# Mutating a nanobody against holo-[acyl-carrier-protein] synthase

The target was holo-[acyl-carrier-protein] synthase from Gammaproteobacteria.

Target sequence: MIHGIGTDIVDIRRIQSAVDQFGDRFPARILGQNELTQYGLLSNSGKARFLAKRFSLKEAAAKALGTGFRNGVILKNFNLSHDELGKPLLRLSGKAREIAQANGVNESHVSLSDEKNYTVAYVIMTT

Starting nanobody, numbered sequentially along the chain: EVQLVESGGGLVQAGGSLRLSCVASGISVEFLILAWYRQPPGNERDWVATIYDDITEYADSVKGRFTVSRDNAKNTLYLQMNSLEPEDTATYYCWDQLRDIWGQGTLVTVSS

In silico complex, binder last:
């Protein structure tokens, strides 16, 4: 059964502007520790695209959960990884995991796509 | 989902003060990159101030006179405007930079 669906689209140029303006403070509020390590290894243009993908995914995930970023749910509660074939996998932690468990959510399905200046994420959470 | 609503505009004499409010719904202001812009009559929108985390930045024309702040408990962004000049007359907007969401604006008129 579908618990919720979320989508979000992000202009990578706004992310680039935020990185340029706020330096390392900006990714530090979005990314978890493992993601920050990966981020640190990227070129400047790669950093903005990486952030945009993660931001759009976490926004979409919060929408799919039904909470947005309220009641203790934060961007760091949503972590993207990939399997050996490159399939995106979403893991919840903290307050987001608690709410997902309380609502019987046992799987999250994610897909991302991007163009030159935009990235879009879709998240479906199932019970 | 995310909405921004400004208030607090009005008519004030030169040298006076006003505090504008921008109430956010759908997300906590603590995590937003929020800015104030203003649009003088017949002109383009001009950047006024930005707040992110504990970082604030100001346009040169308002430094020392305007202060941006937020109250996380009220989920509200503020712009304290002191020593107002007729050139500060504009519609003031708040903006969520990453989502490209604008409020509807609040009019400030400064009479000489």
């Amino acid at each position: 059964m579908i618990h919720g669906i979320g989508t979000d689209i992000v202009d990578i140029r706004r992310i680039q502007s935020a990185v340029d303006q706020f330096g390392d403070r900006f990714p530090a509020r979005i990314l978890g520790q493992n993601e920050l390590t990966q981020y640190g290894l990227l070129s400047n243009s790669g950093k903005a695209r990486f952030l945009a993908k993660r931001f759009s995914l976490k926004e979409a995930a919060a929408k799919a959960l039904g909470t947005g970023f309220r009641n203790g749910v934060i961007l760091k509660n949503f972590n993207l990884s990939h399997d050996e074939l490159g399939k995106p996998l979403l893991r919840l932690s903290g307050k987001a995991r608690e709410i997902a468990q309380a609502n019987g959510v046992n799987e999250s399905h994610v897909s991302l796509s991007d163009e030159k200046n935009y990235t879009v994420a879709y998240v479906i959470m199932t019970t | 989902e995310v909405q921004l609503v400004e208030s607090g505009g009005g008519l004030v004499q030169a040298g006076g003060s006003l505090r504008l409010s921008c109430v956010a719904s759908g997300i906590s202001v603590e995590f937003l990159i929020l800015a104030w812009y203003r649009q003088p009559p017949g002109n383009e929108r001009d950047w006024v101030a930005t707040i992110y985390d504990d970082i604030t930045e100001y346009a040169d024309s308002v430094k020392g006179r305007f202060t941006v702040s937020r109250d996380n408990a009220k989920n509200t962004l503020y712009l304290q405007m002191n020593s107002l000049e007729p050139e500060d007359t504009a519609t003031y907007y708040c903006w969520d930079q990453l989502r490209d969401i604008w409020g509807q604006g609040t009019l400030v008129t400064v009479s000489s």

All structures and binding changes described here were predicted by a computational model, not observed in experiments.

1. Per the model, L98I/R99Y probably enhanced recognition of the target. In the binder's CDR3, L98 had lain against the target's helical residues R14, I15, F26 and F55, and isoleucine kept all but R14. Binder R99 had formed a salt bridge with target E59, whereas tyrosine hydrogen-bonded to target D8 and rested against D8, V10 and F55. Binder E30 also gained a salt bridge to target R29. An aromatic ring tipped with a hydroxyl plausibly suited this partly nonpolar, partly acidic patch, although neither mutation was tested alone. The mutant became the parent sequence, the best design so far and the base for further mutations.

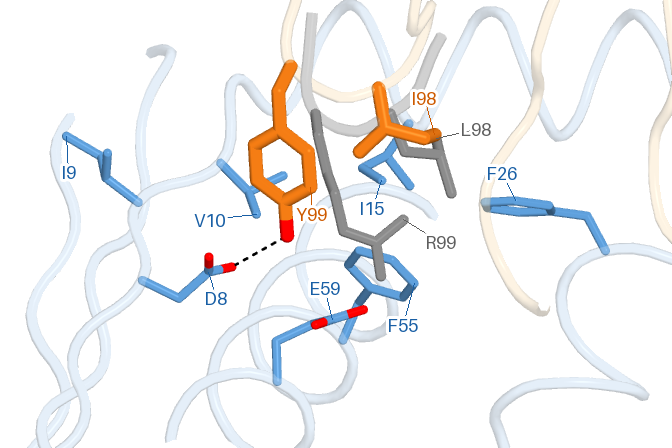
L98I/R99Y is shown near target D8, V10, I15, F26, F55 and E59, with old side chains in gray, new ones in orange and target residues in blue. In every panel, a dashed line is a polar contact in that particular model; the discussion ignores those that don't recur across predictions.

2. The Y52D/D53Y/Q97I mutant showed far poorer predicted binding. In the binder's CDR2, Y52 had nestled among target F22, R25, F26 and R29, while D53 paired with both arginines. Binder Q97, in CDR3, had made a hydrogen bond to target Q21 and a backbone hydrogen bond to R14. The model could not place the mutant reliably, so its contacts were unknown. Removing a well-packed ring, a complementary charge and a polar amide together was presumably too disruptive. The parent sequence was kept.

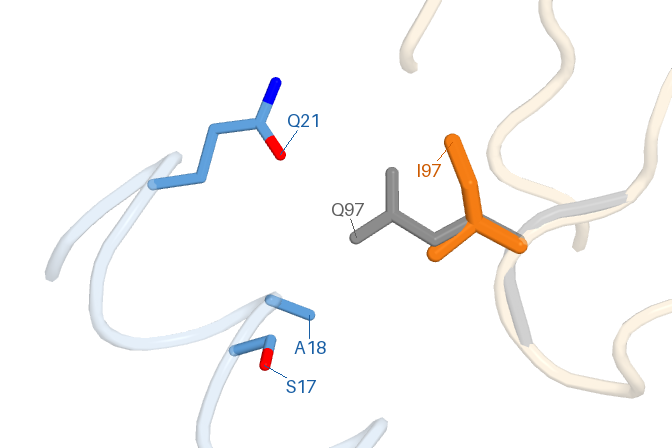
Q97I is shown near target S17, A18 and Q21, with the mutant superimposed on the parent's pose.

3. With I55T/I98L, the computed affinity of the binder for the target fell sharply. Binder I55, in CDR2, had covered target F22 and R25, and binder I98 had met I15, F26 and F55. The mutant docked differently, with T55 only grazing target K63 and L98 making a backbone hydrogen bond to target R29. Since the starting design had accommodated leucine at 98, suspicion fell on the smaller, more polar threonine, but the effects were not separated. Neither mutation was retained.

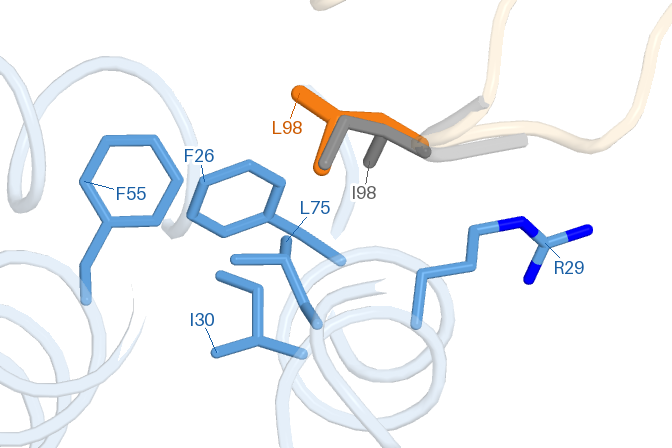
I98L is shown with target F26, R29, I30, F55 and L75, with the parent superimposed on the mutant's pose.

4. Modelled binding to the target, given D100S, dropped. Binder D100, in CDR3, had leaned on target R14 and formed a salt bridge with it. Serine stayed in contact but offered only a neutral hydrogen bond. The contact of binder Y52 with target R29 also disappeared, as did the backbone hydrogen bond between binder Q97 and target R14. The lost charge pair and this wider loosening probably explained the decline, and the parent sequence stood.

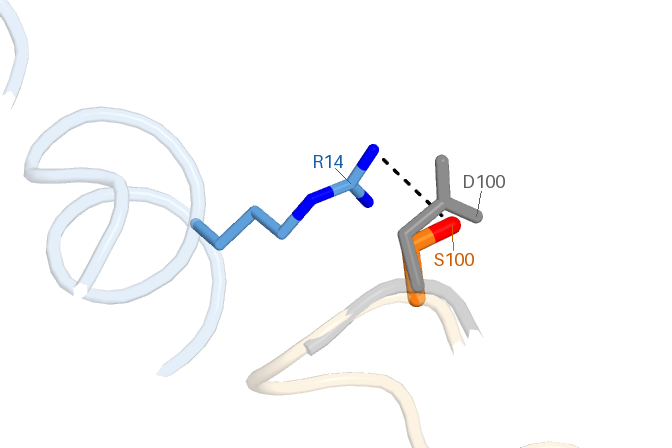
D100S is shown beside target R14.

5. In this binder, E57T boosted predicted binding. E57, in CDR2, had only brushed target Q21 in the parent sequence, and threonine made no persistent contact with the target. The contacts therefore did not explain the gain, though a long, charged side chain with no firm partner may have been a liability at the edge of the interface. E57T was carried forward.

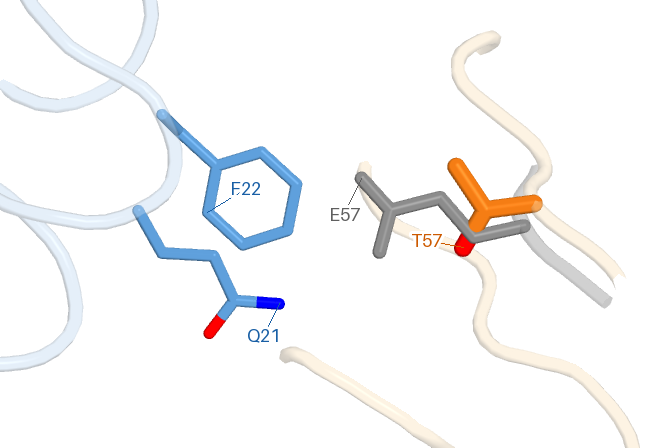
E57T is shown near target Q21 and F22.

6. It seemed from the model that S28A/L32S/D100S, when placed in the parent sequence, was favorable to binding. Binder S28, in CDR1, had touched target F69 and hydrogen-bonded to its backbone. Alanine gave up that bond but lay against both F69 and R70 in this target loop, and the binder's framework residue N75 now reached R70 too. Binder position 32 made no lasting target contact before or after, and S100 again replaced the salt bridge to target R14 with a hydrogen bond. The binder also lost the E30 salt bridge to target R29, the Q97 backbone bond to R14 and the I98 contact with F26. Because D100S alone had been unfavorable in an earlier parent, the gain probably came from one or both CDR1 mutations. All three entered the parent sequence.

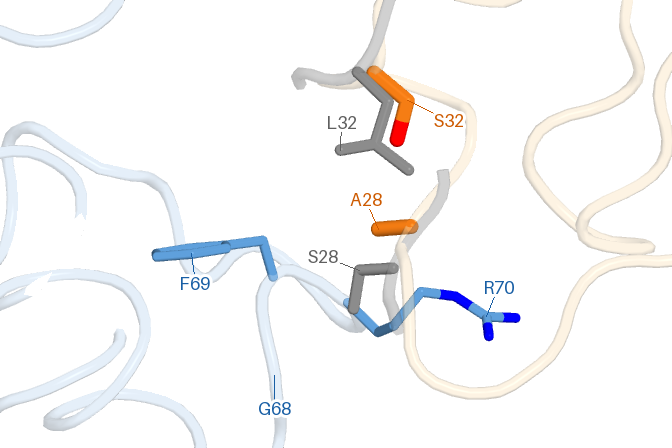
S28A and L32S are shown with target G68, F69 and R70.

7. Per the model, Y52W/I55L/Y99R probably impaired recognition of the target. Tryptophan at binder position 52 touched the same residues as tyrosine, but L55 held only target R25 and let go of F22. Binder R99 formed salt bridges with target D8 and E59 in place of the tyrosine's hydrogen bond to D8 and packing against D8 and F55. Binder E30 regained its salt bridge to target R29, while binder N75 left target R70. The new charge pairs apparently did not repay the lost packing, perhaps because charged groups must shed water to meet. The mutant was set aside.

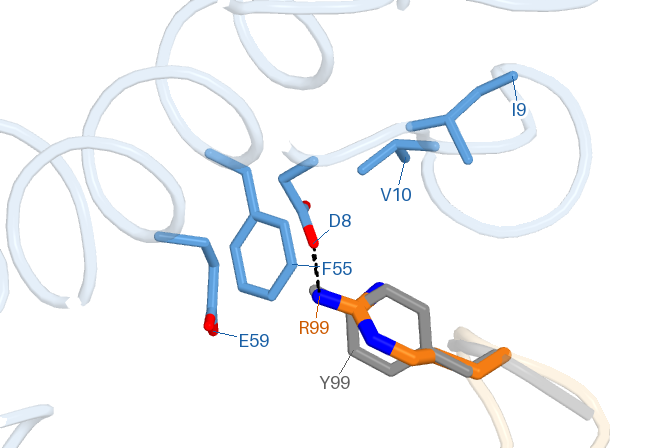
Y99R is shown with target D8, I9, V10, F55 and E59.

8. The I33M/Y52W/I98V mutant showed much poorer binding in the model. Binder I33, in CDR1, had shared target F22 and F26 with binder Y52, while binder I98 sat against target I15 and F55. No dependable arrangement of the mutant complex emerged. All three replacements were hydrophobic, but methionine is more flexible, tryptophan bulkier and valine shorter, which suggested that shape mattered as well as nonpolar character. The parent sequence was unchanged.

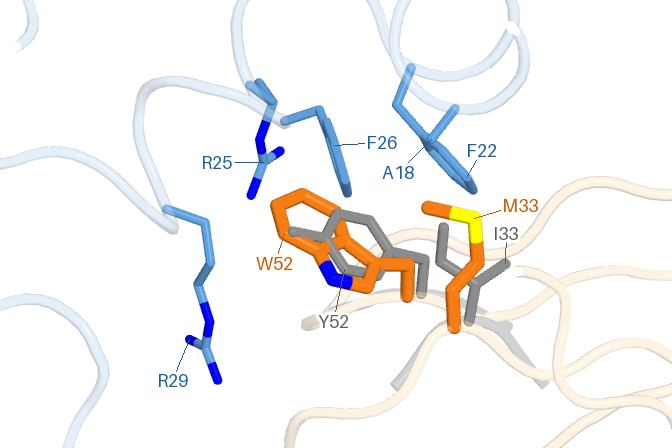
Y52W and I33M are shown with target A18, F22, R25, F26 and R29.

9. With Q97I/I98F, the predicted affinity fell steeply. In the parent, binder Q97 had hydrogen-bonded to target Q21, and binder I98 had fitted against target I15 and F55. The mutant's position on the target was too uncertain for new contacts to be assigned. An isoleucine side chain cannot form a hydrogen bond, and phenylalanine may have been too large for its site, so either mutation could have been responsible. Both were discarded.

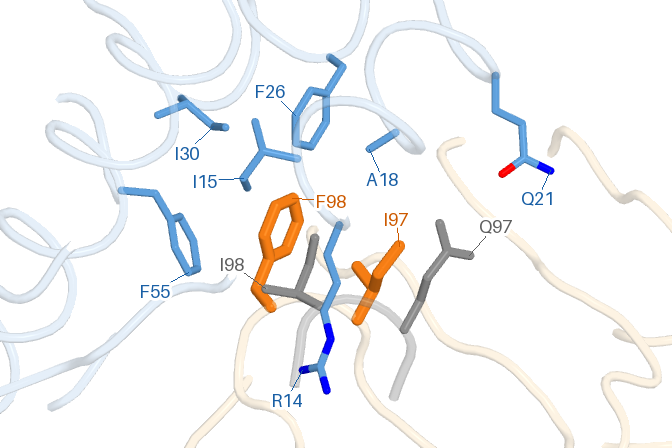
I98F and Q97I are shown with target R14, I15, Q21, F26 and F55.

10. Computed binding to the target, given A28I/Y52I/S100D, dropped greatly, and the model found no convincing way to seat the binder. Restoring aspartate at 100, which had earlier paired with target R14, seemed the least likely cause. More plausibly, binder I28 crowded target F69 and R70 where alanine had fitted, or binder I52 could not span target F22, R25, F26 and R29 as the tyrosine ring had. None of the three was kept.

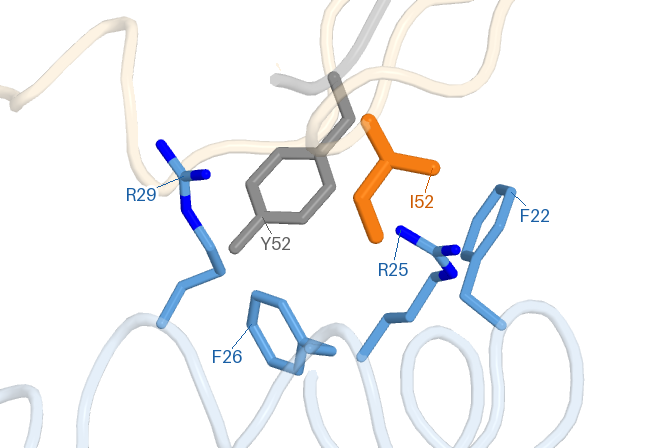
Y52I is shown with target F22, R25, F26 and R29.

11. In this binder, I55T/I98L, now tried on the updated parent sequence, strongly reduced predicted binding. Binder T55 hydrogen-bonded to target R25 but gave up the isoleucine's packing against F22 and R25. Binder L98 kept target F55 and exchanged I15 for R14 and F26, while binder Y52 lost touch with target R29. The pair had now fared badly in two backgrounds, suggesting that a new hydrogen bond was poor compensation for the fit of one or both isoleucines. The parent sequence was retained.

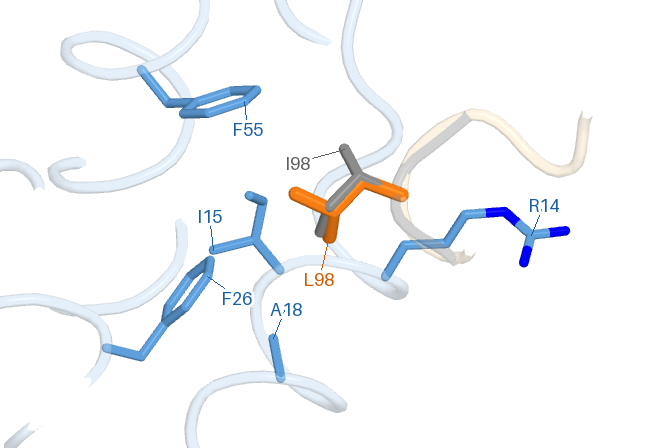
I98L is shown with target R14, I15, A18, F26 and F55.

12. D53E, when placed in the parent sequence, appeared unfavorable to modelled binding. Like aspartate, glutamate at this CDR2 position formed salt bridges with target R25 and R29 and lay against R29. However, the neighboring binder residue Y52 lost its contact with R29. Since the charge was unchanged, the extra methylene group may have shifted the arginine away from the ring. Aspartate was kept.

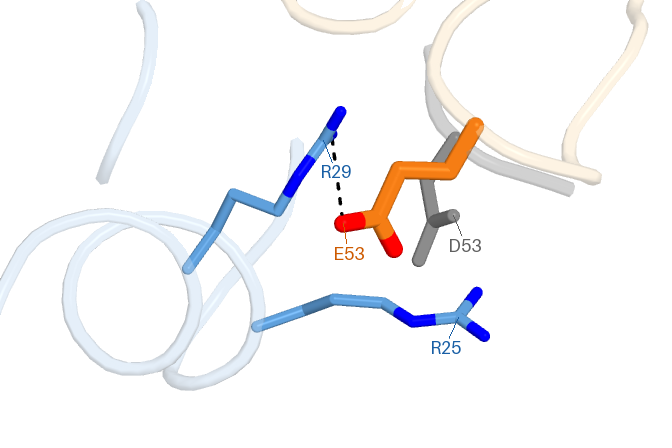
D53E is shown with target R25 and R29.

13. Per the model, Y52I/D54E/I55L probably impaired recognition of the target severely. In the parent's CDR2, Y52 had covered target F22, R25, F26 and R29, D54 had paired with target R25, and I55 had rested on target F22 and R25. The predicted mutant complex was too uncertain to interpret. Loss of the aromatic ring was the most drastic chemical change, but the longer acid and the altered branching at 55 may also have contributed. The mutant was not carried forward.

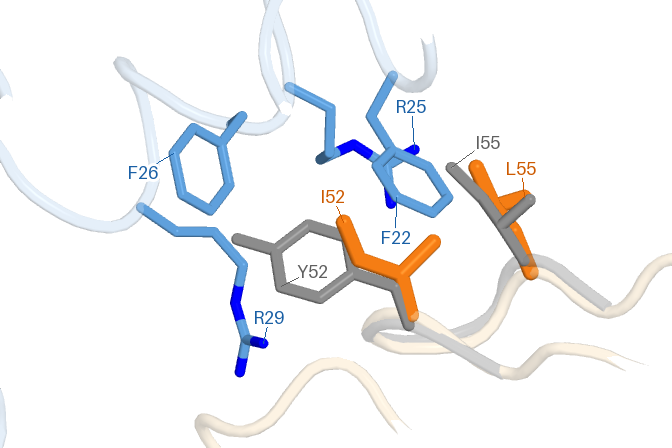
Y52I and I55L are shown with target F22, R25, F26 and R29, with the mutant superimposed on the parent's pose.

14. The Y52W/I98M/Y99E mutant showed far poorer computed binding and had no well-defined placement on the target. Binder Y99 had hydrogen-bonded to target D8 and lain against F55, so glutamate would remove that ring and bring a negative charge near target D8 and E59. Repulsion was a reasonable explanation, but it could not be separated from the effects of a larger ring at binder position 52 or a flexible methionine where I98 had met target I15 and F55. The parent sequence stood.

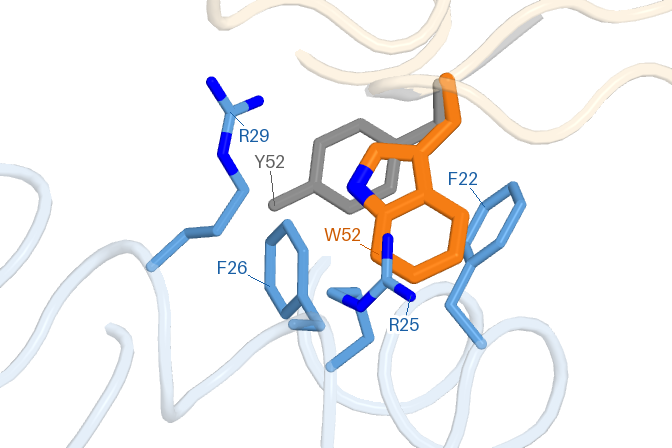
Y52W is shown with target F22, R25, F26 and R29, with the mutant overlaid on the parent's pose.

15. With W95Q, the predicted affinity stayed about where it was. Binder W95, in CDR3, had made only glancing contact with target R14, and glutamine made no consistent contact with the target. The large ring apparently contributed little to the interface. With no clear gain, the mutation was not adopted.

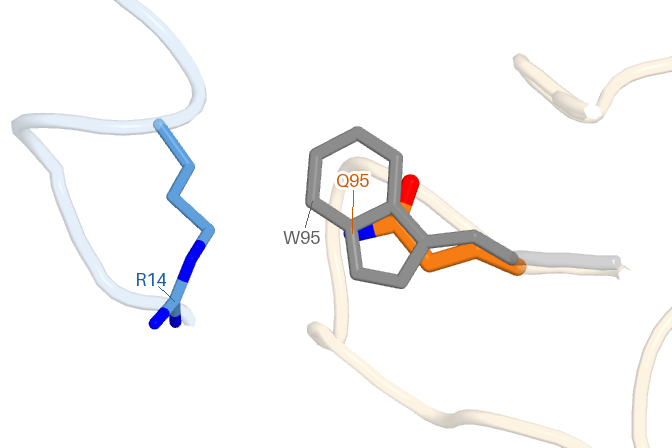
W95Q is shown near target R14.

16. Modelled binding to the target, given F31P, dropped. Binder F31, in CDR1, had reached target R29, F69, I74 and L75, whereas proline touched only F69. Binder E30 recovered its salt bridge to target R29, but this evidently did not compensate. Proline was probably too small to fill the largely hydrophobic site and may also have constrained the CDR1 backbone. Phenylalanine was retained.

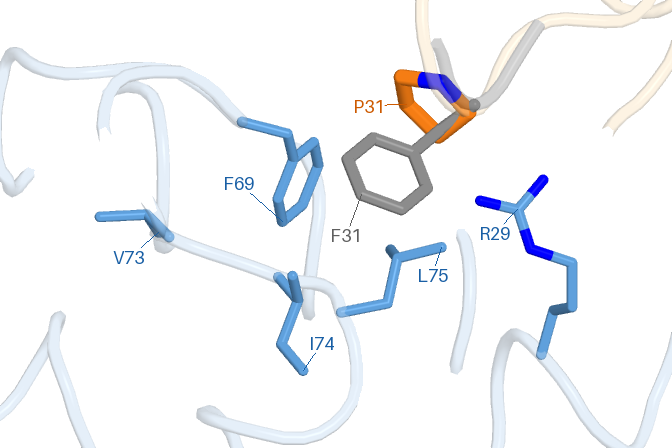
F31P is shown with target R29, F69, V73, I74 and L75.

The best design overall was mutant 6, which carried S28A/L32S/E57T/L98I/R99Y/D100S relative to the starting nanobody. It was predicted to bind far better than the start, and its interface was modelled with confidence.

Final sequence: EVQLVESGGGLVQAGGSLRLSCVASGIAVEFSILAWYRQPPGNERDWVATIYDDITTYADSVKGRFTVSRDNAKNTLYLQMNSLEPEDTATYYCWDQIYSIWGQGTLVTVSS

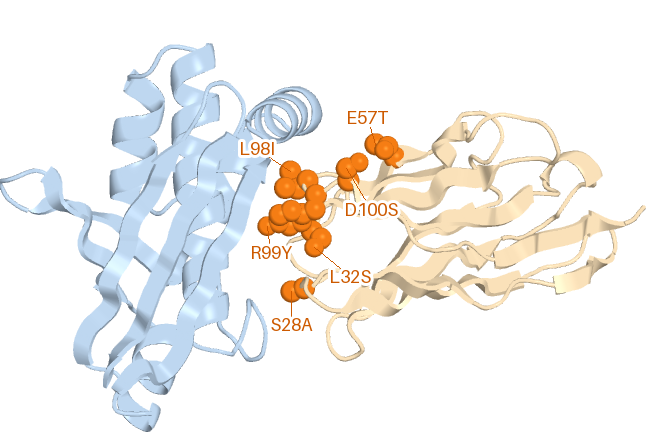
The whole final complex is shown with the target in pale blue, the binder in pale orange and the side chains that differ from the start as orange spheres.

Against this target, the predictions favored closely fitted nonpolar side chains bordered by polar ones. On the helical surface formed by target F22, R25, F26 and R29, they favored binder Y52 flanked by I33 and I55, with the short acids D53 and D54 meeting the arginines. In CDR3 they favored isoleucine at 98 against target I15 and F55, tyrosine at 99 against target D8 and F55, and hydrogen-bonding residues at 97 and 100 for target Q21 and R14. Aspartate outperformed serine at 100 in the only direct comparison, although the best design carried serine. Near the target's F69 loop, they favored an aromatic binder residue at 31 and a small one at 28. At the rim, threonine was preferred to glutamate at binder position 57, and position 95 tolerated glutamine.

The predictions argued against lengthening binder D53 or putting proline at 31. Every mutant that replaced Y52, I55, Q97, I98 or Y99 also fared worse, although these mutations always came in combination and their individual costs remained inferences. Swaps that looked conservative were not reliably safe at this interface, and added salt bridges or hydrogen bonds did not rescue predicted binding when packing against the target's phenylalanines was lost at binder positions 31, 55 or 99.